A lone tyrosine stood out among the leucines, isoleucines and charged residues of the largely helical site on this target, a type I restriction modification DNA specificity domain-containing protein from Mobiluncus. The starting design was a 63-residue minibinder with two helices and a C-terminal tail. All complexes were modeled, and the binding outcomes were predicted from them rather than measured.

Target sequence: MINLVSGRDMEPSQYSSTKQGIPYITGASNFDDGKILINRWTQQPSVVAKRGELLLTCKGTIGDMAILDEEEAHIARQIMAVSAKHGNLDFIKFLLSYSISKLKSAAKSMIPGISRETVINLEFPLAPDGEQKRIADKLDELIPLVRELAQL

Starting binder: MTFYEKLEILHGQASSVLTALRAARKAGDKKAEAILEKQGRALVRRVQRTADEYEAQPNGSYN

A model of the two together, with the target as the first chain:
């Protein structure tokens, strides 16, 4: 269903706050409301995610997700890059988000991280490809309303 | 009814509740506000149940 790449940390000498090379994405501080914020760059990338892949925080703050809109980025140890073998990645994003939220709610205490094996072994019923896009588009409309209703 | 169709219904209901709640608040109608807030919370639970039911389906048996 999915391919998964685990990130690798860089040494401080390998990155900077100056925009040279490709983005270096380290953790939850790079995620804001489903968007990726970039504050570090590297000219020595080794574990690279590509535009259109889903980035997921898997250690520390868990379950932040965003689709990478930069051409490339080096991802750190807290980050997994998810690509779809089959199906619509926006649809898969919602399924992963829901499944991770359930795992966190079922735990009686904070969980320290989510393993690669846990993510790969999540089972999802697959809708037909066209249906997956319709579902994802509808969820984009519905979820903000549900969040607003949940604050009542 | 398919998962998509269920989501369409929930979306319409969520929109309707929020629109009515904003109007009740503008009018100062505290009785209507309370009813709509209760309906909103119930709707959040229905969305959650709908998602749970979808995920519980066996692989390859989409509806």
């Amino acid at each position: 269903m999915i391919n998964l790449v685990s990130g690798r940390d860089m040494e401080p000498s390998q990155y900077s706050s100056t925009k040279q090379g490709i983005p270096y994405i380290t953790g939850a501080s790079n995620f804001d409301d489903g968007k990726i914020l970039i504050n570090r760059w590297t000219q020595q990338p080794s574990v690279v995610a590509k535009r259109g892949e889903l980035l997921l925080t898997c250690k520390g703050t868990i379950g932040d997700m965003a689709i990478l809109d930069e051409e490339e980025a080096h991802i750190a140890r807290q980050i997994m890059a998810v690509s779809a073998k089959h199906g619509n990645l926006d649809f898969i994003k919602f399924l992963l988000s829901y499944s991770i939220s359930k795992l966190k709610s079922a735990a009686k205490s904070m969980i320290p991280g989510i393993s690669r094996e846990t993510v790969i072994n999540l089972e999802f019923p697959l809708a037909p490809d066209g249906e997956q896009k319709r579902i994802a588009d509808k969820l984009d409309e519905l979820i903000p309303l549900v969040r607003e209703l949940a604050q009542l | 009814m398919t998962f998509y169709e269920k989501l369409e219904i929930l979306h319409g209901q969520a929109s309707s509740v929020l629109t009515a709640l904003r109007a009740a608040r503008k009018a100062g109608d505290k009785k209507a506000e309370a009813i709509l807030e209760k309906q909103g919370r119930a709707l959040v639970r229905r969305v959650q149940r709908t998602a749970d039911e979808y995920e519980a389906q066996p692989n390859g048996s989409y509806n």

Each mutant was made from the current lead, initially the starting design, and compared with it.

## Mutant 1: N59F

In the presence of N59F, predicted binding appeared unaffected. In the binder's tail, Asn59 had only grazed target Glu123, Phe124 and Pro125. The phenylalanine leaned on Glu123, a polar partner with little to offer a hydrophobic ring.

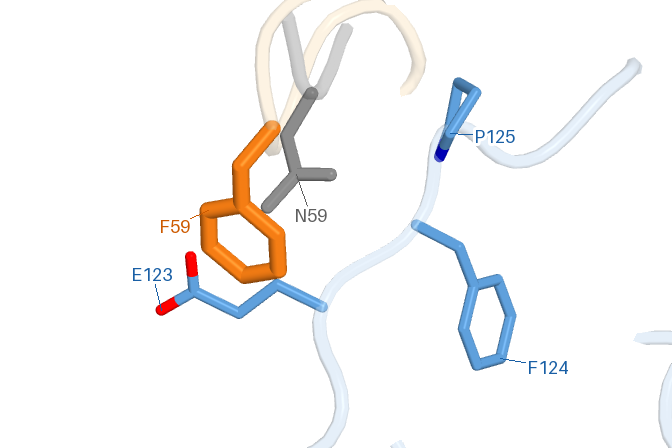
N59F near target Glu123, Phe124 and Pro125, with the old side chain gray, the new one orange and target residues blue. Each close-up shows one of several predicted models, with close polar atoms joined by dashes; the text counts only contacts that most of the models share.

## Mutant 2: V44I and D52P

With V44I and D52P, engagement was predicted to be severely impaired, and the binder could not be placed reliably. On its second helix, Val44 had rested against target Val146, Leu149 and Ala150, while Asp52 hydrogen-bonded to target Tyr98 and formed a salt bridge with Lys102. Proline can make neither bond and tends to disrupt helices, making it a plausible cause, though neither change was tested alone.

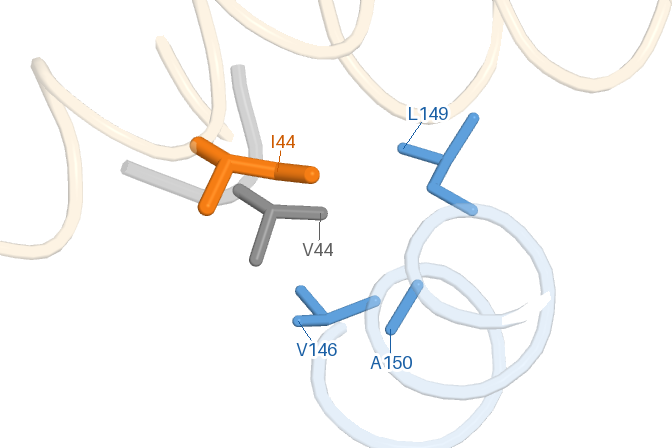
V44I laid onto the earlier design's pose, beside target Val146, Leu149 and Ala150.

## Mutant 3: F3I and Q57G

The F3I/Q57G variant behaved in the model as a badly compromised binder, with no dependable placement. Phe3, on the first helix, had covered target Ile135, and Gln57, in the tail, had touched target Pro125. Isoleucine has less reach and glycine loosens a backbone, so either change might have been responsible.

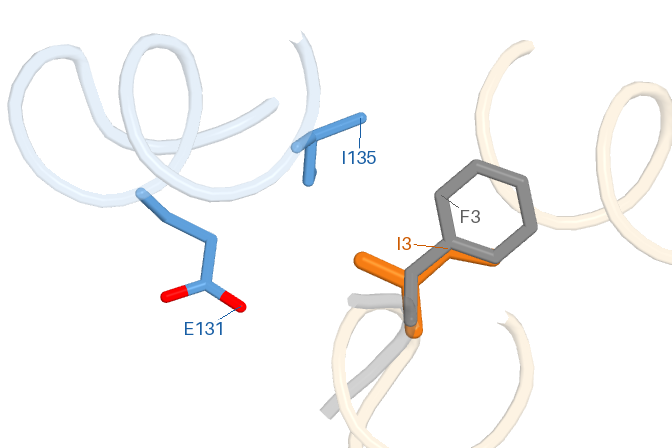
F3I with target Glu131 and Ile135.

## Mutant 4: Y54H

In terms of predicted binding, Y54H was a large step backward. Late in the second helix, Tyr54 had nestled against target Phe91, Leu95 and Pro125 and hydrogen-bonded to the Pro125 backbone. Histidine held no lasting contact, and binder Tyr62 lost its hold on target Glu131. The smaller, more polar ring probably suited this hydrophobic patch poorly.

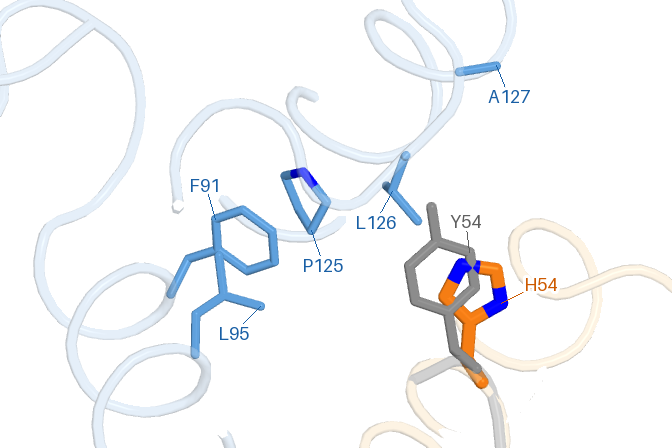
Y54H with target Phe91, Leu95, Pro125, Leu126 and Ala127.

## Mutant 5: Y4K

Against the target, the modeled Y4K form performed worse than the current lead. On the first helix, Tyr4 had lain across target Arg134, Ile135 and Lys138. Lysine kept only Arg134, bringing like charges together, and polar links from binder His11, Tyr54 and Glu55 disappeared. Repulsion and lost hydrophobic contact were likely contributors.

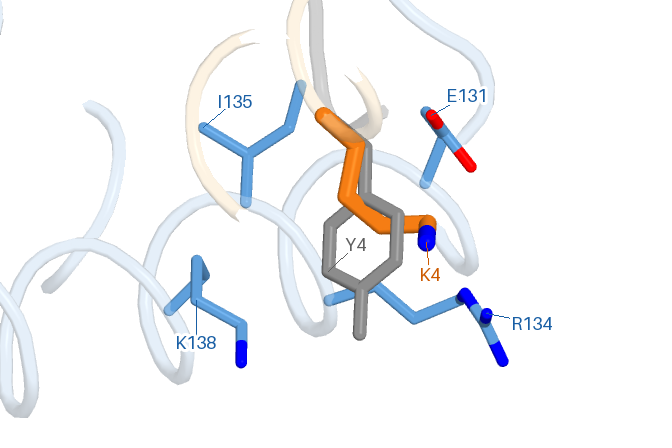
Y4K with target Glu131, Arg134, Ile135 and Lys138.

## Mutant 6: L7I and L10V

L7I and L10V were expected to leave affinity intact. On the first helix, Ile7 kept leucine's contact with target Leu139 and added Ile135 and Lys138, while position 10 still only skimmed target Leu142. Binder His11 lost its hydrogen bond to Lys138, and the conservative swaps brought no net gain.

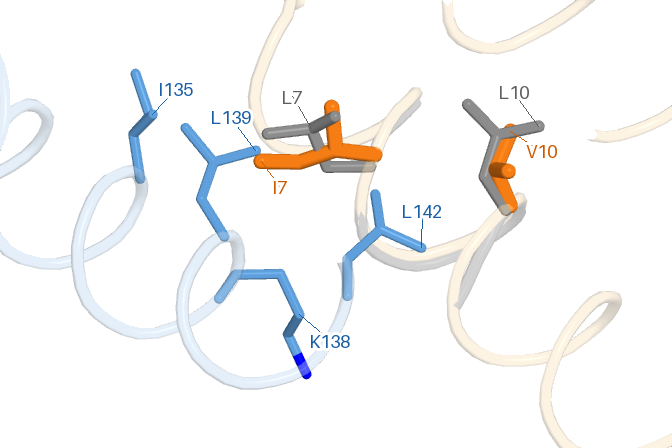
L7I and L10V with target Ile135, Lys138, Leu139 and Leu142.

## Mutant 7: T2K and S15M

With T2K and S15M present, computed binding appeared unchanged. Near the binder's N-terminus, Lys2 lost threonine's faint contact with target Glu131. On the first helix, Met15 settled against target Leu145, which serine had only brushed. Binder Glu5 also came close to the like-charged Glu131, possibly offsetting the added packing.

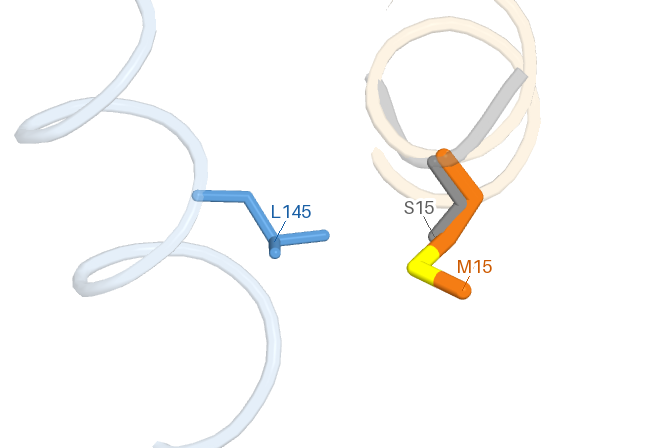
S15M beside target Leu145.

## Mutant 8: R22K

When the binder took on R22K, its modeled engagement was preserved. Arg22, on the first helix, had formed a salt bridge with target Glu148, whereas the shorter lysine found no stable partner. The bridge seemed to contribute little, as is common for exposed ion pairs.

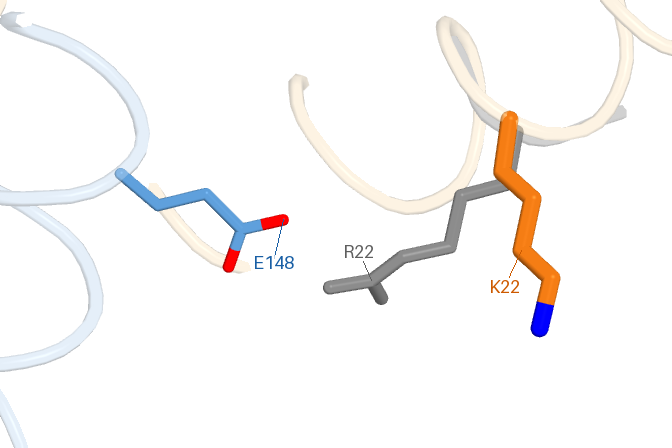
R22K beside target Glu148.

## Mutant 9: Y4F

Variant Y4F behaved in the model as an equivalent of the current lead. Phenylalanine retained tyrosine's contacts with target Arg134, Ile135 and Lys138 and also reached Glu131. The hydroxyl was apparently dispensable, since the ring could still lie along the nonpolar stems of the charged residues.

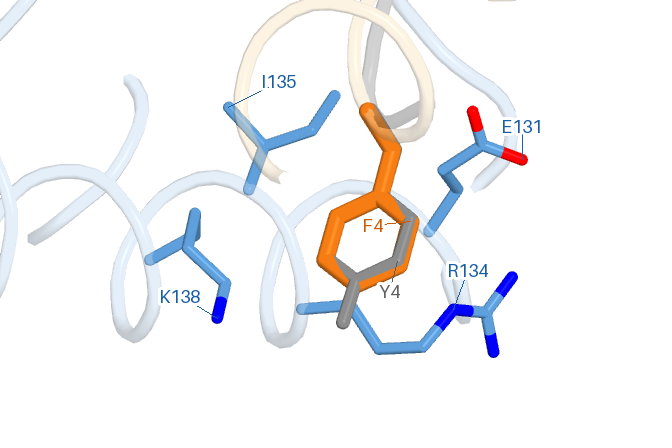
Y4F with target Glu131, Arg134, Ile135 and Lys138.

## Mutant 10: Y4F and R25I

For predicted binding, Y4F with R25I was neither a gain nor a loss. Phe4 again covered target Arg134, Ile135 and Lys138. Farther along the first helix, Arg25 had scarcely reached target Leu152, and isoleucine did not stay in touch with it, suggesting a peripheral position.

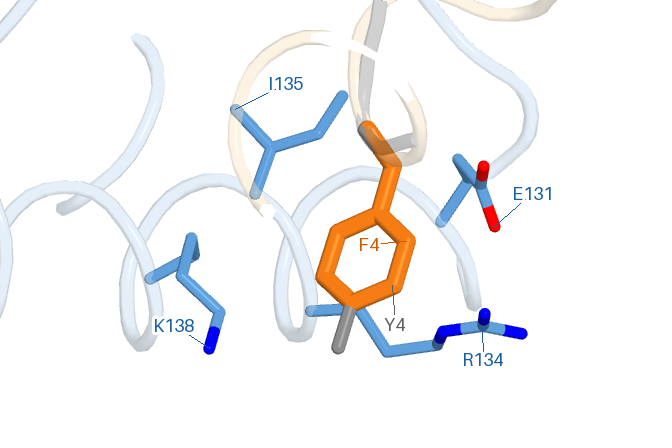
Y4F in the double mutant, with target Glu131, Arg134, Ile135 and Lys138.

## Mutant 11: L21F

The L21F form was predicted to perform on a par with the current lead. Either side chain at this first-helix position met the target's terminal Leu152. Binder Val17 picked up target Leu149, but the larger ring itself found no new partner.

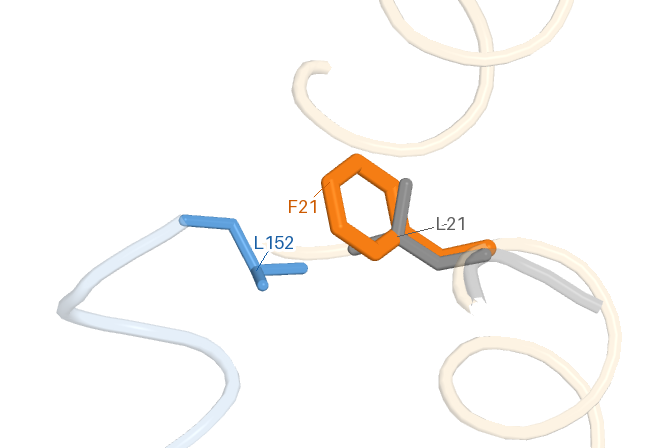
L21F beside target Leu152.

## Mutant 12: A14V

A14V was expected to leave affinity about where it was. Midway along the first helix, Ala14 had touched target Leu145, and valine extended this to Leu142 and Leu149. The contacts did not explain why the fuller packing brought no benefit.

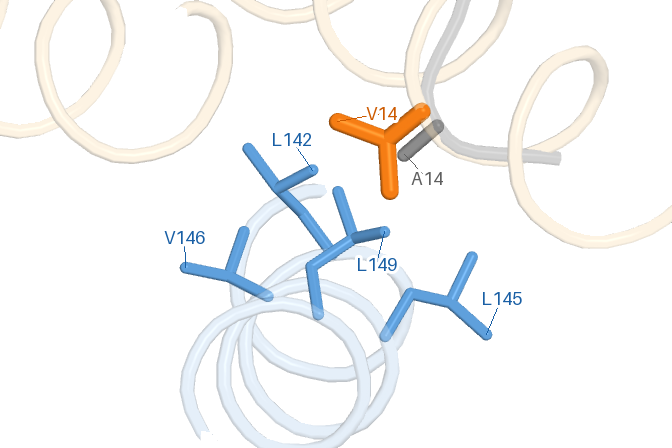
A14V with target Leu142, Leu145, Val146 and Leu149.

## Mutant 13: H11Y and E55M

In the presence of H11Y and E55M, predicted binding appeared greatly enhanced, and this mutant became the current lead. On the first helix, Tyr11 gave up histidine's hydrogen bond to target Lys138, stayed against Lys138, Glu141 and Leu142, and reached Leu145. On the second, Glu55 had touched target Tyr98, hydrogen-bonded to Ser99 and paired with Lys102. Methionine exchanged those polar links for a hydrophobic seat among Leu95, Tyr98, Phe124 and Pro125.

Binder Tyr54 meanwhile lost Leu95 and its hydrogen bond to Pro125. Burying more nonpolar surface probably outweighed the lost bonds, but the gain could not be assigned to either change alone.

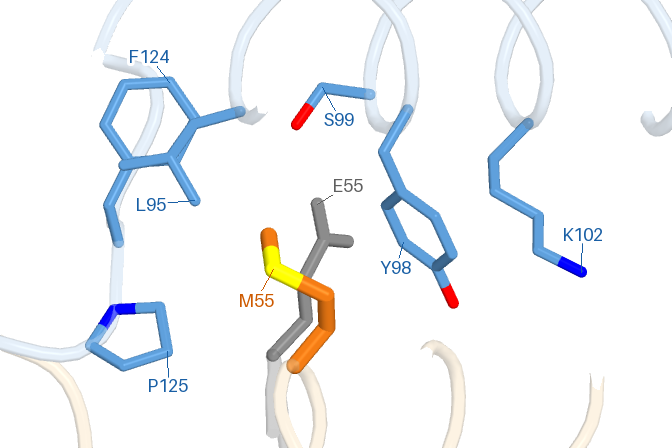
E55M with target Leu95, Tyr98, Ser99, Lys102, Phe124 and Pro125.

## Mutant 14: N63Q

With N63Q, the binder's engagement was predicted to be preserved. The terminal Asn63 had touched target Ile120 and hydrogen-bonded to its backbone, while glutamine made no persistent contact. Binder Tyr54 regained its bond to Pro125 and Tyr62 met target Ala127 and Pro128, suggesting that the tail could rearrange at little cost.

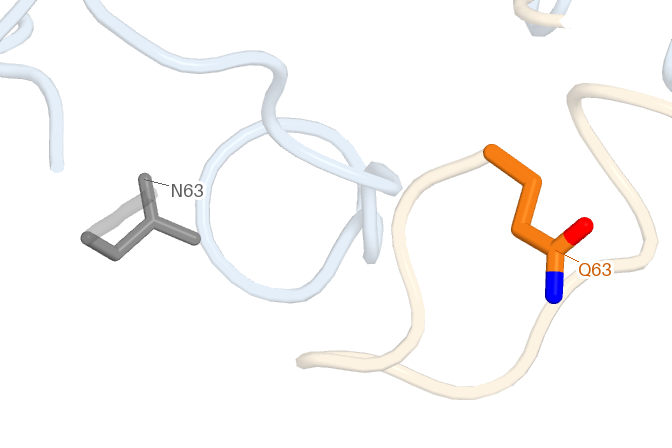
N63Q, with the old binder laid onto the new pose and no target residue close enough to draw.

## Mutant 15: Y54A

Variant Y54A behaved in the model as a compromised binder. In the current lead, Tyr54 lay against target Phe91 and Pro125, whereas alanine only grazed Pro125. Binder Met55 and Asn59 also lost target Phe124. Together with Y54H, this suggested that the position needed a large ring to cover the patch and support its neighbors.

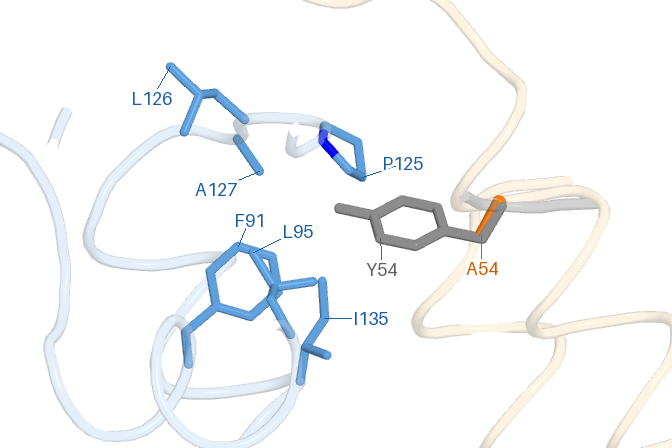
Y54A with target Phe91, Leu95, Pro125, Leu126, Ala127 and Ile135.

## Mutant 16: Y62L

In terms of predicted binding, Y62L was an improvement, and it became the current lead. In the tail of the preceding lead, Tyr62 had lain against target Met1, Phe124, Pro125 and Leu126, hydrogen-bonding to the Pro125 backbone. Leucine instead tucked among Ile2, Ile92, Leu96 and Phe124. It kept the position's backbone hydrogen bonds with Met1 and Ile2 and added one with Ile120. A side chain without a hydroxyl probably entered this hydrophobic pocket more readily.

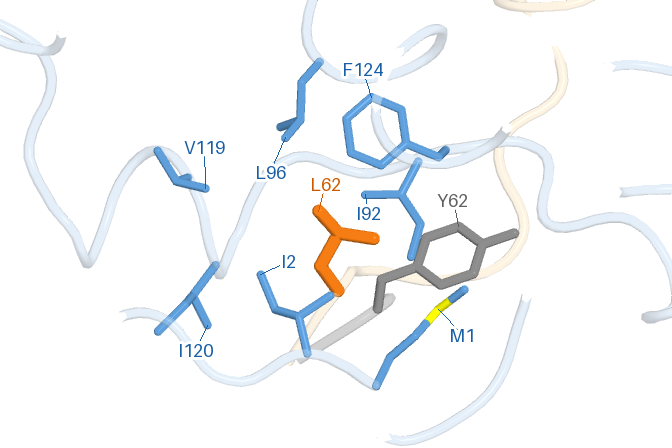
Y62L with target Met1, Ile2, Ile92, Leu96, Val119, Ile120 and Phe124.

## Mutant 17: V44P and L62F

The modeled V44P/L62F form performed on a par with the current lead. Despite its place in a helix, Pro44 kept valine's contacts with target Val146, Leu149 and Ala150. Phe62 occupied leucine's pocket and also reached target Met1, Leu95, Ile120 and Leu122, though the backbone bond with Ile2 was lost. The pocket evidently had room for a nonpolar ring, but opposing effects of the changes could not be excluded.

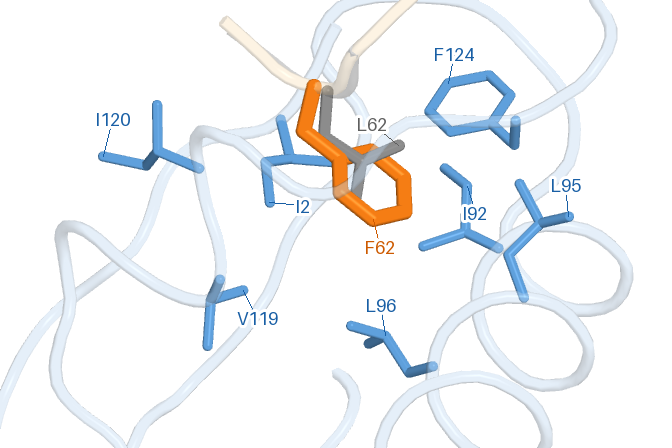
L62F with target Ile2, Ile92, Leu95, Leu96, Val119, Ile120 and Phe124.

## Mutant 18: Y4L and L18A

Y4L and L18A were expected to leave affinity intact. Leu4 kept target Arg134 and Ile135 but lost Lys138, so an aromatic ring seemed unnecessary there. Farther along the first helix, Ala18 only skimmed target Leu145, Glu148 and Leu149, which leucine had covered. This stretch apparently tolerated thinner packing.

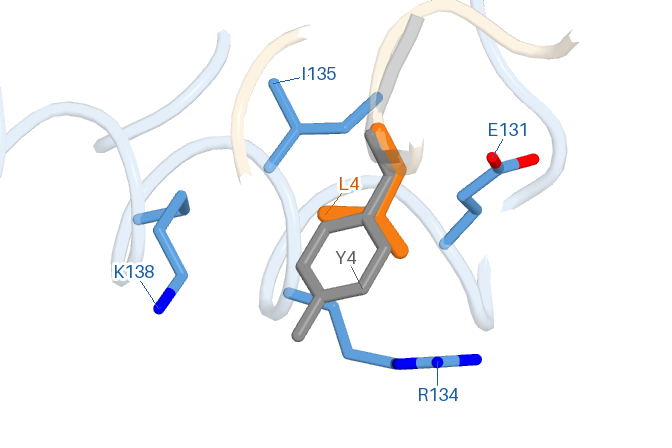
Y4L with target Glu131, Arg134, Ile135 and Lys138.

## What the predictions favored

The best design overall was mutant 16, which carried H11Y, E55M and Y62L and was predicted to bind far better than the starting design.

Final binder: MTFYEKLEILYGQASSVLTALRAARKAGDKKAEAILEKQGRALVRRVQRTADEYMAQPNGSLN

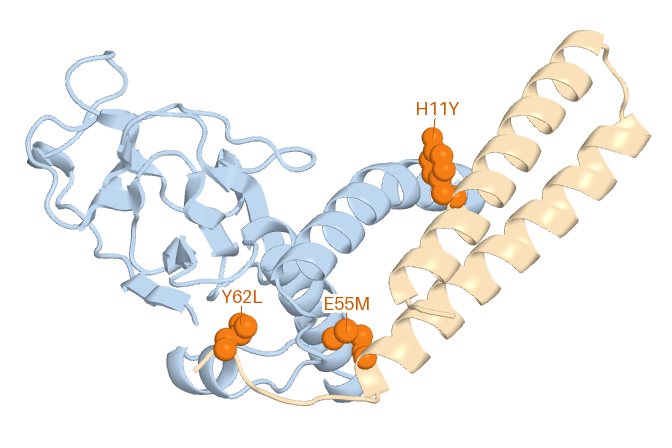
The final complex, with the target pale blue, the binder pale orange and side chains that differ from the start as orange spheres.

The predictions favored hydrophobic coverage around target Ile92, Leu95, Leu96, Phe124 and Pro125. That meant tyrosine at binder position 54, methionine at 55 (tested only with Tyr11), and leucine or possibly phenylalanine at 62, with the tail forming backbone hydrogen bonds to the target. Along the target's C-terminal helix, they favored Tyr11 as part of that pair and tyrosine, phenylalanine or leucine at position 4. Extra bulk at 14, 15 or 21 brought no predicted gain, and the Arg22 salt bridge seemed optional.

The changes to avoid, by these predictions, were lysine at position 4 beside target Arg134, histidine or alanine at 54, and the combinations V44I/D52P and F3I/Q57G. Those pairs were never separated, so the cautious choice was to retain Phe3, Val44 and Gln57, along with Asp52 facing target Tyr98 and Lys102.